Substitutions in a minibinder against an IraD/Gp25-like protein

The target is an IraD/Gp25-like domain-containing protein from Polyangiaceae.

Target sequence: MAGASLLTRITHAADPHSTERRTYRDHDLESAILTHLGQMLNTRQGSSLTCPDYGLMEVSEVLHEFPEAIGLVQRSLKNCIQTYEPRLKNVQVRHMRSDSVQSMILEFEITAQIQFPDGRRQALRLGAAVDQSGNVRMT

Starting binder sequence: SNDGLINPLATELINEFRPMSRKKIEELAKGFKKNAQIIVVREYGKSEKEAKEIVSKIIKLLEKQFPGIDFSRPANQ

Predicted complex (target, then binder):
Amino acid sequence: MAGASLLTRITHAADPHSTERRTYRDHDLESAILTHLGQMLNTRQGSSLTCPDYGLMEVSEVLHEFPEAIGLVQRSLKNCIQTYEPRLKNVQVRHMRSDSVQSMILEFEITAQIQFPDGRRQALRLGAAVDQSGNVRMT
Amino acid sequence: SNDGLINPLATELINEFRPMSRKKIEELAKGFKKNAQIIVVREYGKSEKEAKEIVSKIIKLLEKQFPGIDFSRPANQ
Repeated sequence: MAGASLLTRITHAADPHSTERRTYRDHDLESAILTHLGQMLNTRQGSSLTCPDYGLMEVSEVLHEFPEAIGLVQRSLKNCIQTYEPRLKNVQVRHMRSDSVQSMILEFEITAQIQFPDGRRQALRLGAAVDQSGNVRMT
Repeated sequence: SNDGLINPLATELINEFRPMSRKKIEELAKGFKKNAQIIVVREYGKSEKEAKEIVSKIIKLLEKQFPGIDFSRPANQ
């Protein structure tokens, strides 16, 4: 069961062959958070049957409302991360000024603190580029 | 936090459950509490008492994310 997910290990906890010990590591947490952010921000709100408000708002529906669209997308990013990624604290999302007319890409900076099991916090800084179709590339 | 395991473990579980159907989540929720306690003791070095407290708090977070699903149900009957 080495490398098995937490849920898989829980599901099989009573199985005698599920005795392998796993040590939690700092880079495993950071990698898991980054993977989840990529998945979550590329999920359209309403597409998850169990969590319909999970994911990013429909960007294509608000692009005609410039400059207000920038604030709407920024707030959607921040709210989604704060609600569905509680391993991050002090989440802030800032719009990065760019020539969005030519590129049709909204660029944001995401800053937060990773909350580790030992109580330590580590700064996290990354970019998010949102295109006109709502696709998000993490940088 | 008082115990730095609760948020990371709950979030990892939420991420695994999210793509699943409600029926699948309900199926996996059966026996979840006992099994999660076993894993917390075995893999994270907690006492049985500590594991019960940690898992209880994790379940509260799961119930908030998946309303109407009972993660404290006993194993399948």

Every structure and every effect on binding described here is a computed estimate, plausible perhaps, but never measured.

1. What is the verdict on L13F? It is predicted to be strongly detrimental. In the binder's first helix, L13 nestles against the target's L6, L7 and I10. With phenylalanine there, the binder cannot be placed reliably on the target. Both side chains are hydrophobic, so the likely trouble is the size and shape of the ring. The starting sequence remains our working design.

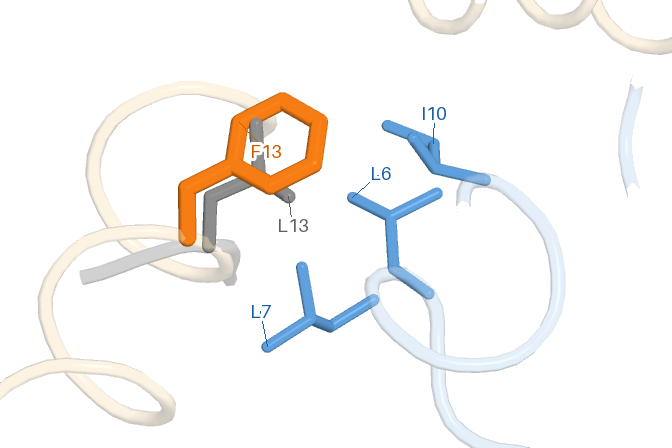
L13F beside target L6, L7 and I10, with the old side chain in gray, the new one in orange and the target's residues in blue. Throughout, dashed lines are the polar contacts of just the one model drawn; the text counts only contacts that most of the models share.

2. What happens when the binder carries F17D? Predicted binding deteriorates. F17, a turn further along the first helix, rests against target L7, whereas the mutant has no dependable modelled position. Aspartate presumably offers too little nonpolar surface and puts a charge beside a leucine that cannot compensate for it. We keep F17.

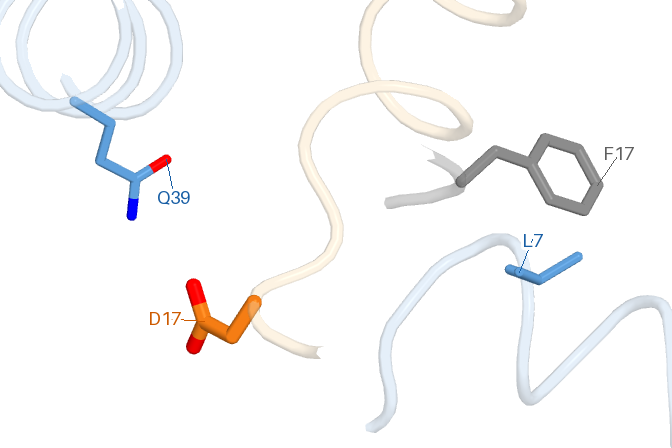
F17D near target L7 and Q39, with the mutant laid onto the earlier design's pose.

3. Would F32Y give us a better binder than we have now? No, a worse one is predicted. F32, in the binder's third helix, contacts target I10, and with tyrosine the binding arrangement becomes uncertain. The only addition is a hydroxyl, which may be costly to bury in nonpolar surroundings. F32 stays.

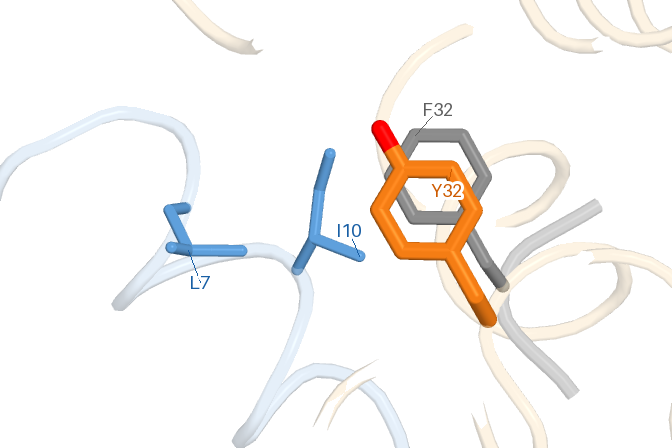
F32Y with target L7 and I10.

4. How should we judge P8W? It is highly favourable, with a large gain in predicted binding. Proline at this first-helix position makes no lasting contact with the target. Tryptophan reaches the target's L29, I33, R87 and the stretch from I114 to P117, suggesting that its broad ring fills an unused, largely hydrophobic site. The binder also shifts: its E12 forms a salt bridge with target R87, and its E43 meets target R22. P8W enters the working design.

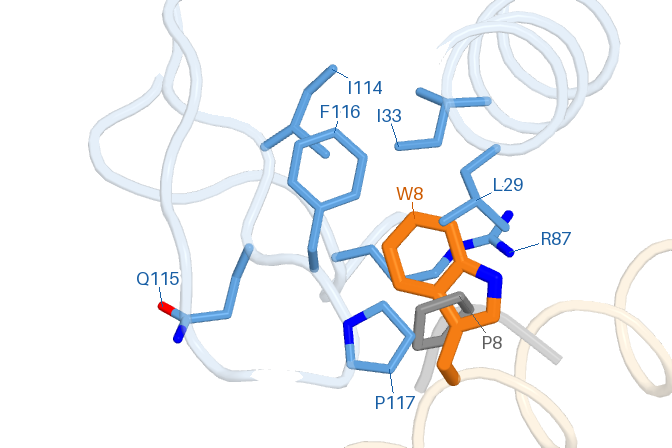
P8W among target L29, I33, R87, I114, Q115, F116 and P117.

5. And the verdict on E12L? It is strongly detrimental in the prediction. E12, on the binder's first helix, touches target L6 and pairs with target R87. Leucine preserves the L6 contact but cannot make the salt bridge. The binder's L5 and W8 also lose target P117, and W8 loses target F116, so the charge pair may help seat this end of the helix. We retain E12.

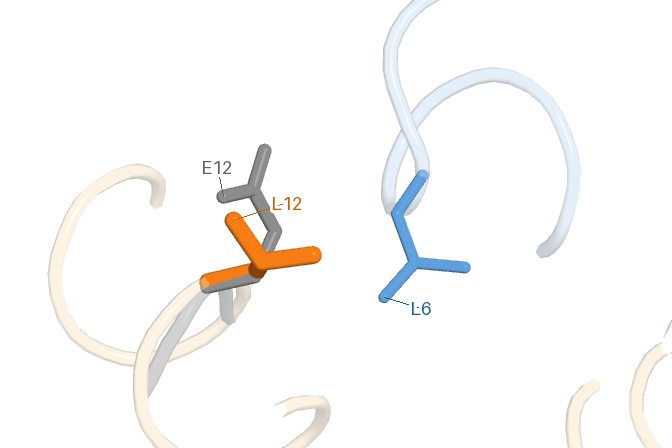
E12L beside target L6, with the old binder laid onto the new pose.

6. What does R42K do to binding? It is expected to stay about level. From the binder's third helix, R42 hydrogen-bonds to the backbone of target A13 and S18 and lies against target R21. Lysine merely grazes target E20. Since giving up those contacts costs so little, they probably contribute less than their appearance suggests. The working design is unchanged.

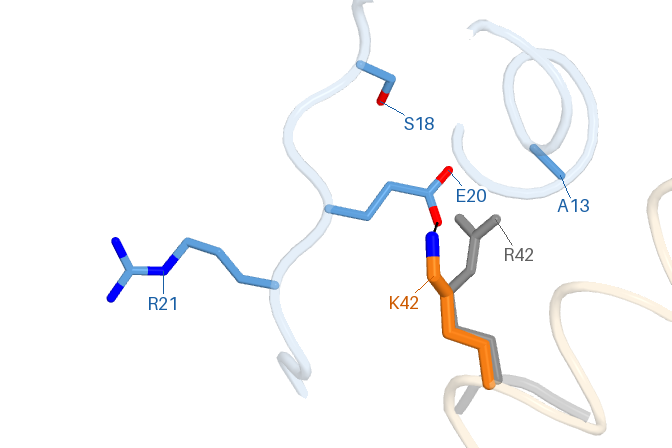
R42K with target A13, S18, E20 and R21.

7. Would ordering N15Y get us a better binder? No, the prediction is a far worse one. At this first-helix position, asparagine and tyrosine both touch target H36 and hydrogen-bond to it. Elsewhere, however, binder E12 loses its salt bridge to target R87, binder L5 leaves target P117, and binder R42 loses its bond to the backbone of target S18. Accommodating the larger ring may push the binder out of alignment. N15 stays.

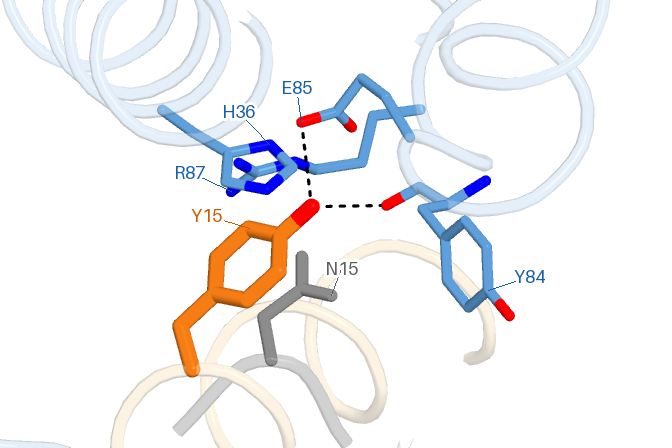
N15Y with target H36, Y84, E85 and R87.

8. What should we make of R18Y? It is unfavourable, with weaker predicted binding. R18, in the binder's first helix, leans on target Y54. Tyrosine keeps that contact, adds target C51 and Y84, and bonds through its backbone to target S48. Other binder residues gain contacts with target T50, while the links from binder L5 to target P117 and binder R42 to target S18 disappear. The contacts alone do not explain the decline, and we keep R18.

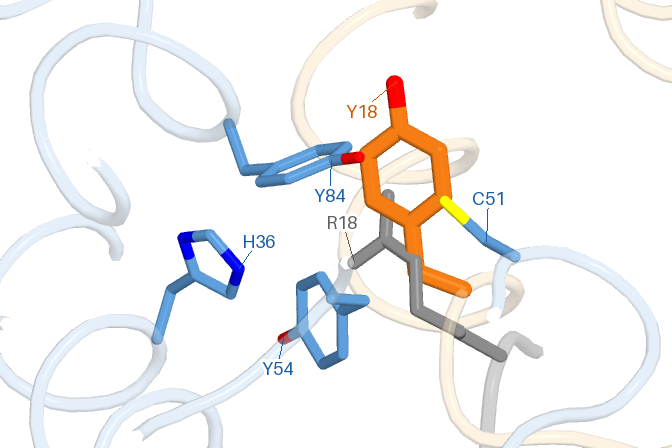
R18Y with target H36, C51, Y54 and Y84.

9. What verdict does I39L receive? It is predicted to be beneficial. In the binder's third helix, isoleucine contacts target R9, I10 and A13, while leucine exchanges A13 for target L6. Moving the side chain's branch outward may fit this hydrophobic patch better, and leucine generally suits helices. Some contacts elsewhere lapse, but new backbone hydrogen bonds join binder L5, R18 and E43 to target P117, T50 and R22, respectively. The working design becomes P8W/I39L.

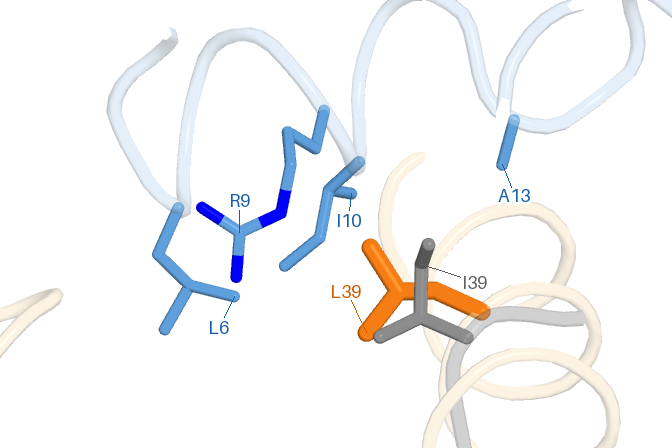
I39L with target L6, R9, I10 and A13.

10. What happens if this working design carries L13F? Modelled binding deteriorates sharply. Phenylalanine meets the same target residues as leucine: L6, L7 and I10. Although binder E16 and Y44 gain contacts, binder N35 loses its hydrogen bonds to the backbone of target I10 and T11, and binder E43 no longer rests against target R9. As in the first mutant, the ring seems too bulky for the space. We keep L13.

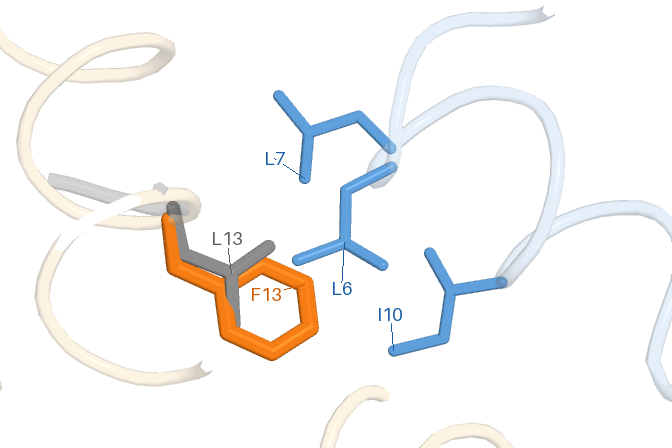
L13F in the P8W/I39L design, beside target L6, L7 and I10.

11. Would W8L improve on what we have? No, a much worse binder is expected. Leucine retains target L29 and R87 and picks up target Y24, but gives up tryptophan's contacts with target I33, F116 and P117 and its hydrogen bond to the backbone of target Q115. The backbone bonds that arrived with I39L vanish too. Hydrophobicity alone appears insufficient here without the ring's reach. W8 remains.

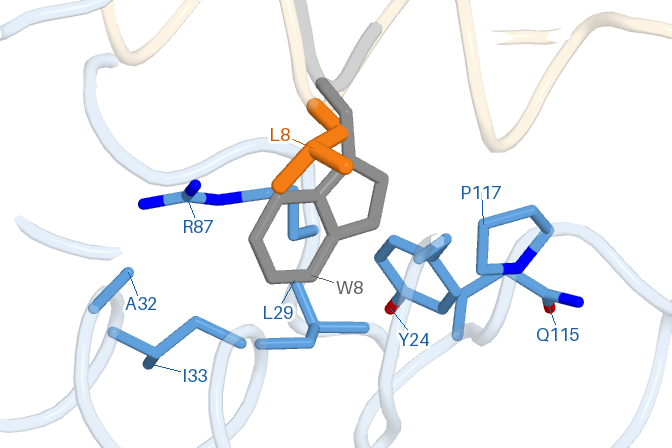
W8L among target Y24, L29, A32, I33, R87, Q115 and P117.

12. How does R18K fare? Very unfavourably, with much weaker predicted binding. Lysine keeps the positive charge and the contacts with target C51 and Y54, and adds target Y84, but the backbone bond to target T50 goes. Further away, binder W8 loses target F116 and binder E12 loses its salt bridge to target R87. With tyrosine also falling short, arginine's particular length and flat charged tip may matter. We stay with R18.

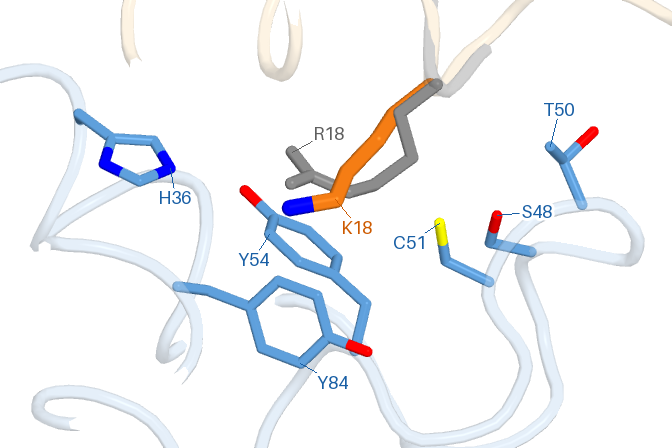
R18K with target H36, S48, T50, C51, Y54 and Y84.

13. What is the verdict on G4P? The prediction is beneficial. Glycine, near the start of the binder's first helix, only brushes target Q115, F116 and P117. Proline sits against target Q115, P117 and G119, while binder W8 gains close contact with target Q115 and binder E12 with target R87. Proline is often tolerated in a helix's first turn, and here it probably supplies both surface and rigidity. The working design becomes G4P/P8W/I39L.

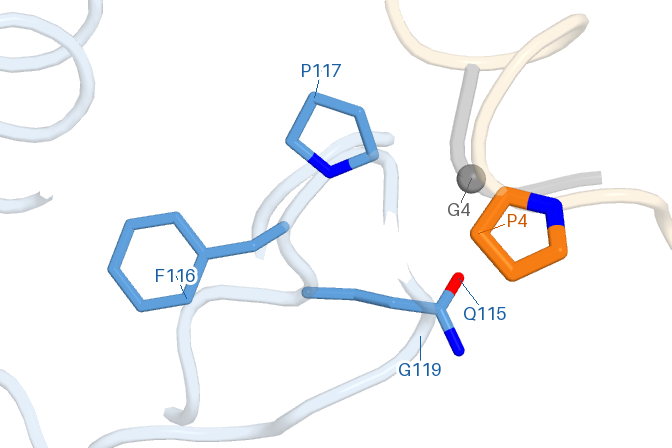
G4P beside target Q115, F116, P117 and G119.

14. What becomes of binding with F17M? It is predicted to stay roughly level. Methionine contacts target L7 just as phenylalanine does. Binder M20 and L28 also reach that leucine, while binder E16 loses a bond to the backbone of target L6. Set beside F17D, this suggests that position 17 needs a hydrophobic side chain, though not necessarily a ring. With no clear gain, F17 stays.

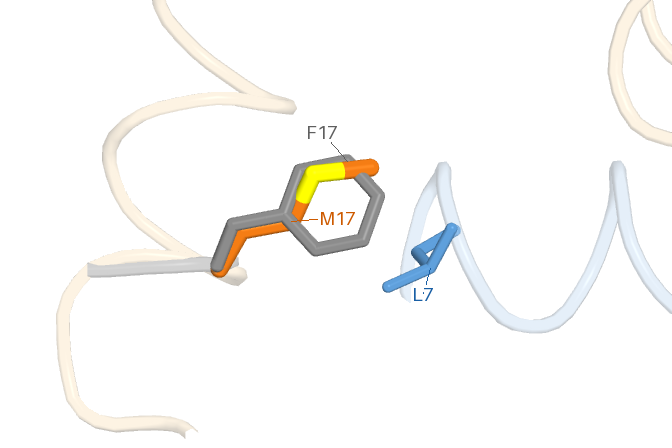
F17M beside target L7.

15. Would we get a better binder by ordering I38R? No, it is computed to be worse. I38, in the binder's third helix, covers target A13 and A14, whereas arginine keeps only A13. Binder N35 now touches target A14 but loses its bonds to the backbone of target I10 and T11, and binder R42 gains one to the backbone of target D15. A compact nonpolar side chain probably suits these alanines better than a long charged one. We retain I38.

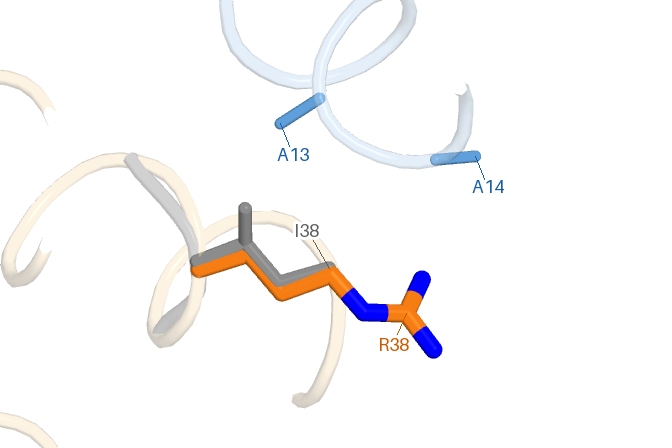
I38R beside target A13 and A14.

16. How should we judge Q65A? It is neutral, with predicted binding essentially unchanged. Q65, in the binder's fourth helix, only skims target C51 and Y84, and alanine makes no persistent contact. The position seems too peripheral for this trimming to matter. The working design stands.

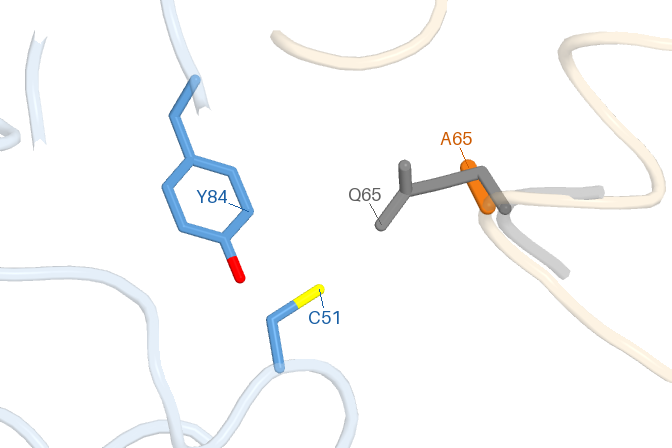
Q65A with target C51 and Y84.

The best design overall is G4P/P8W/I39L, which is predicted to bind far better than the starting binder and has a confidently modelled interface.

Final binder sequence: SNDPLINWLATELINEFRPMSRKKIEELAKGFKKNAQILVVREYGKSEKEAKEIVSKIIKLLEKQFPGIDFSRPANQ

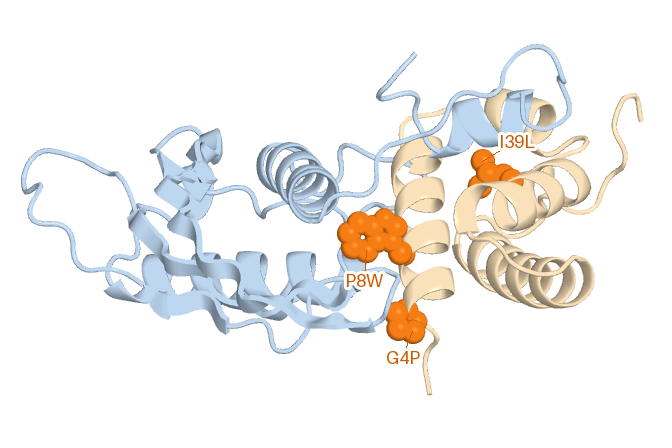
The whole final complex, with the target in pale blue, the binder in pale orange and the side chains of G4P/P8W/I39L as orange spheres.

What, then, does this target want from a binder? The predictions favour tryptophan at binder position 8, the source of the largest gain, spanning target L29, I33, R87 and Q115 to P117. Nearby, they favour proline at position 4 against target P117 and glutamate at position 12 paired with target R87. Further along that helix, they prefer asparagine at 15 facing target H36 and arginine at 18 beside target C51 and Y54.

Around the target's L6, L7, I10 and A13, the predictions favour well-fitted nonpolar side chains: leucine at binder positions 13 and 39, phenylalanine or methionine at 17, phenylalanine at 32 and isoleucine at 38. Binder E16, N35 and E43 border this patch with polar contacts, though no mutant tests them directly. Binder positions 42 and 65 tolerate the substitutions tried.

The predictions disfavour charge or added polarity on that nonpolar face, bulky rings at binder positions 13 and 15, leucine at 8 or 12, and lysine or tyrosine at 18. A substitution that keeps its local contacts can still disturb distant ones, so the favoured side chains are those that fit their own site while leaving the rest of the binder well seated.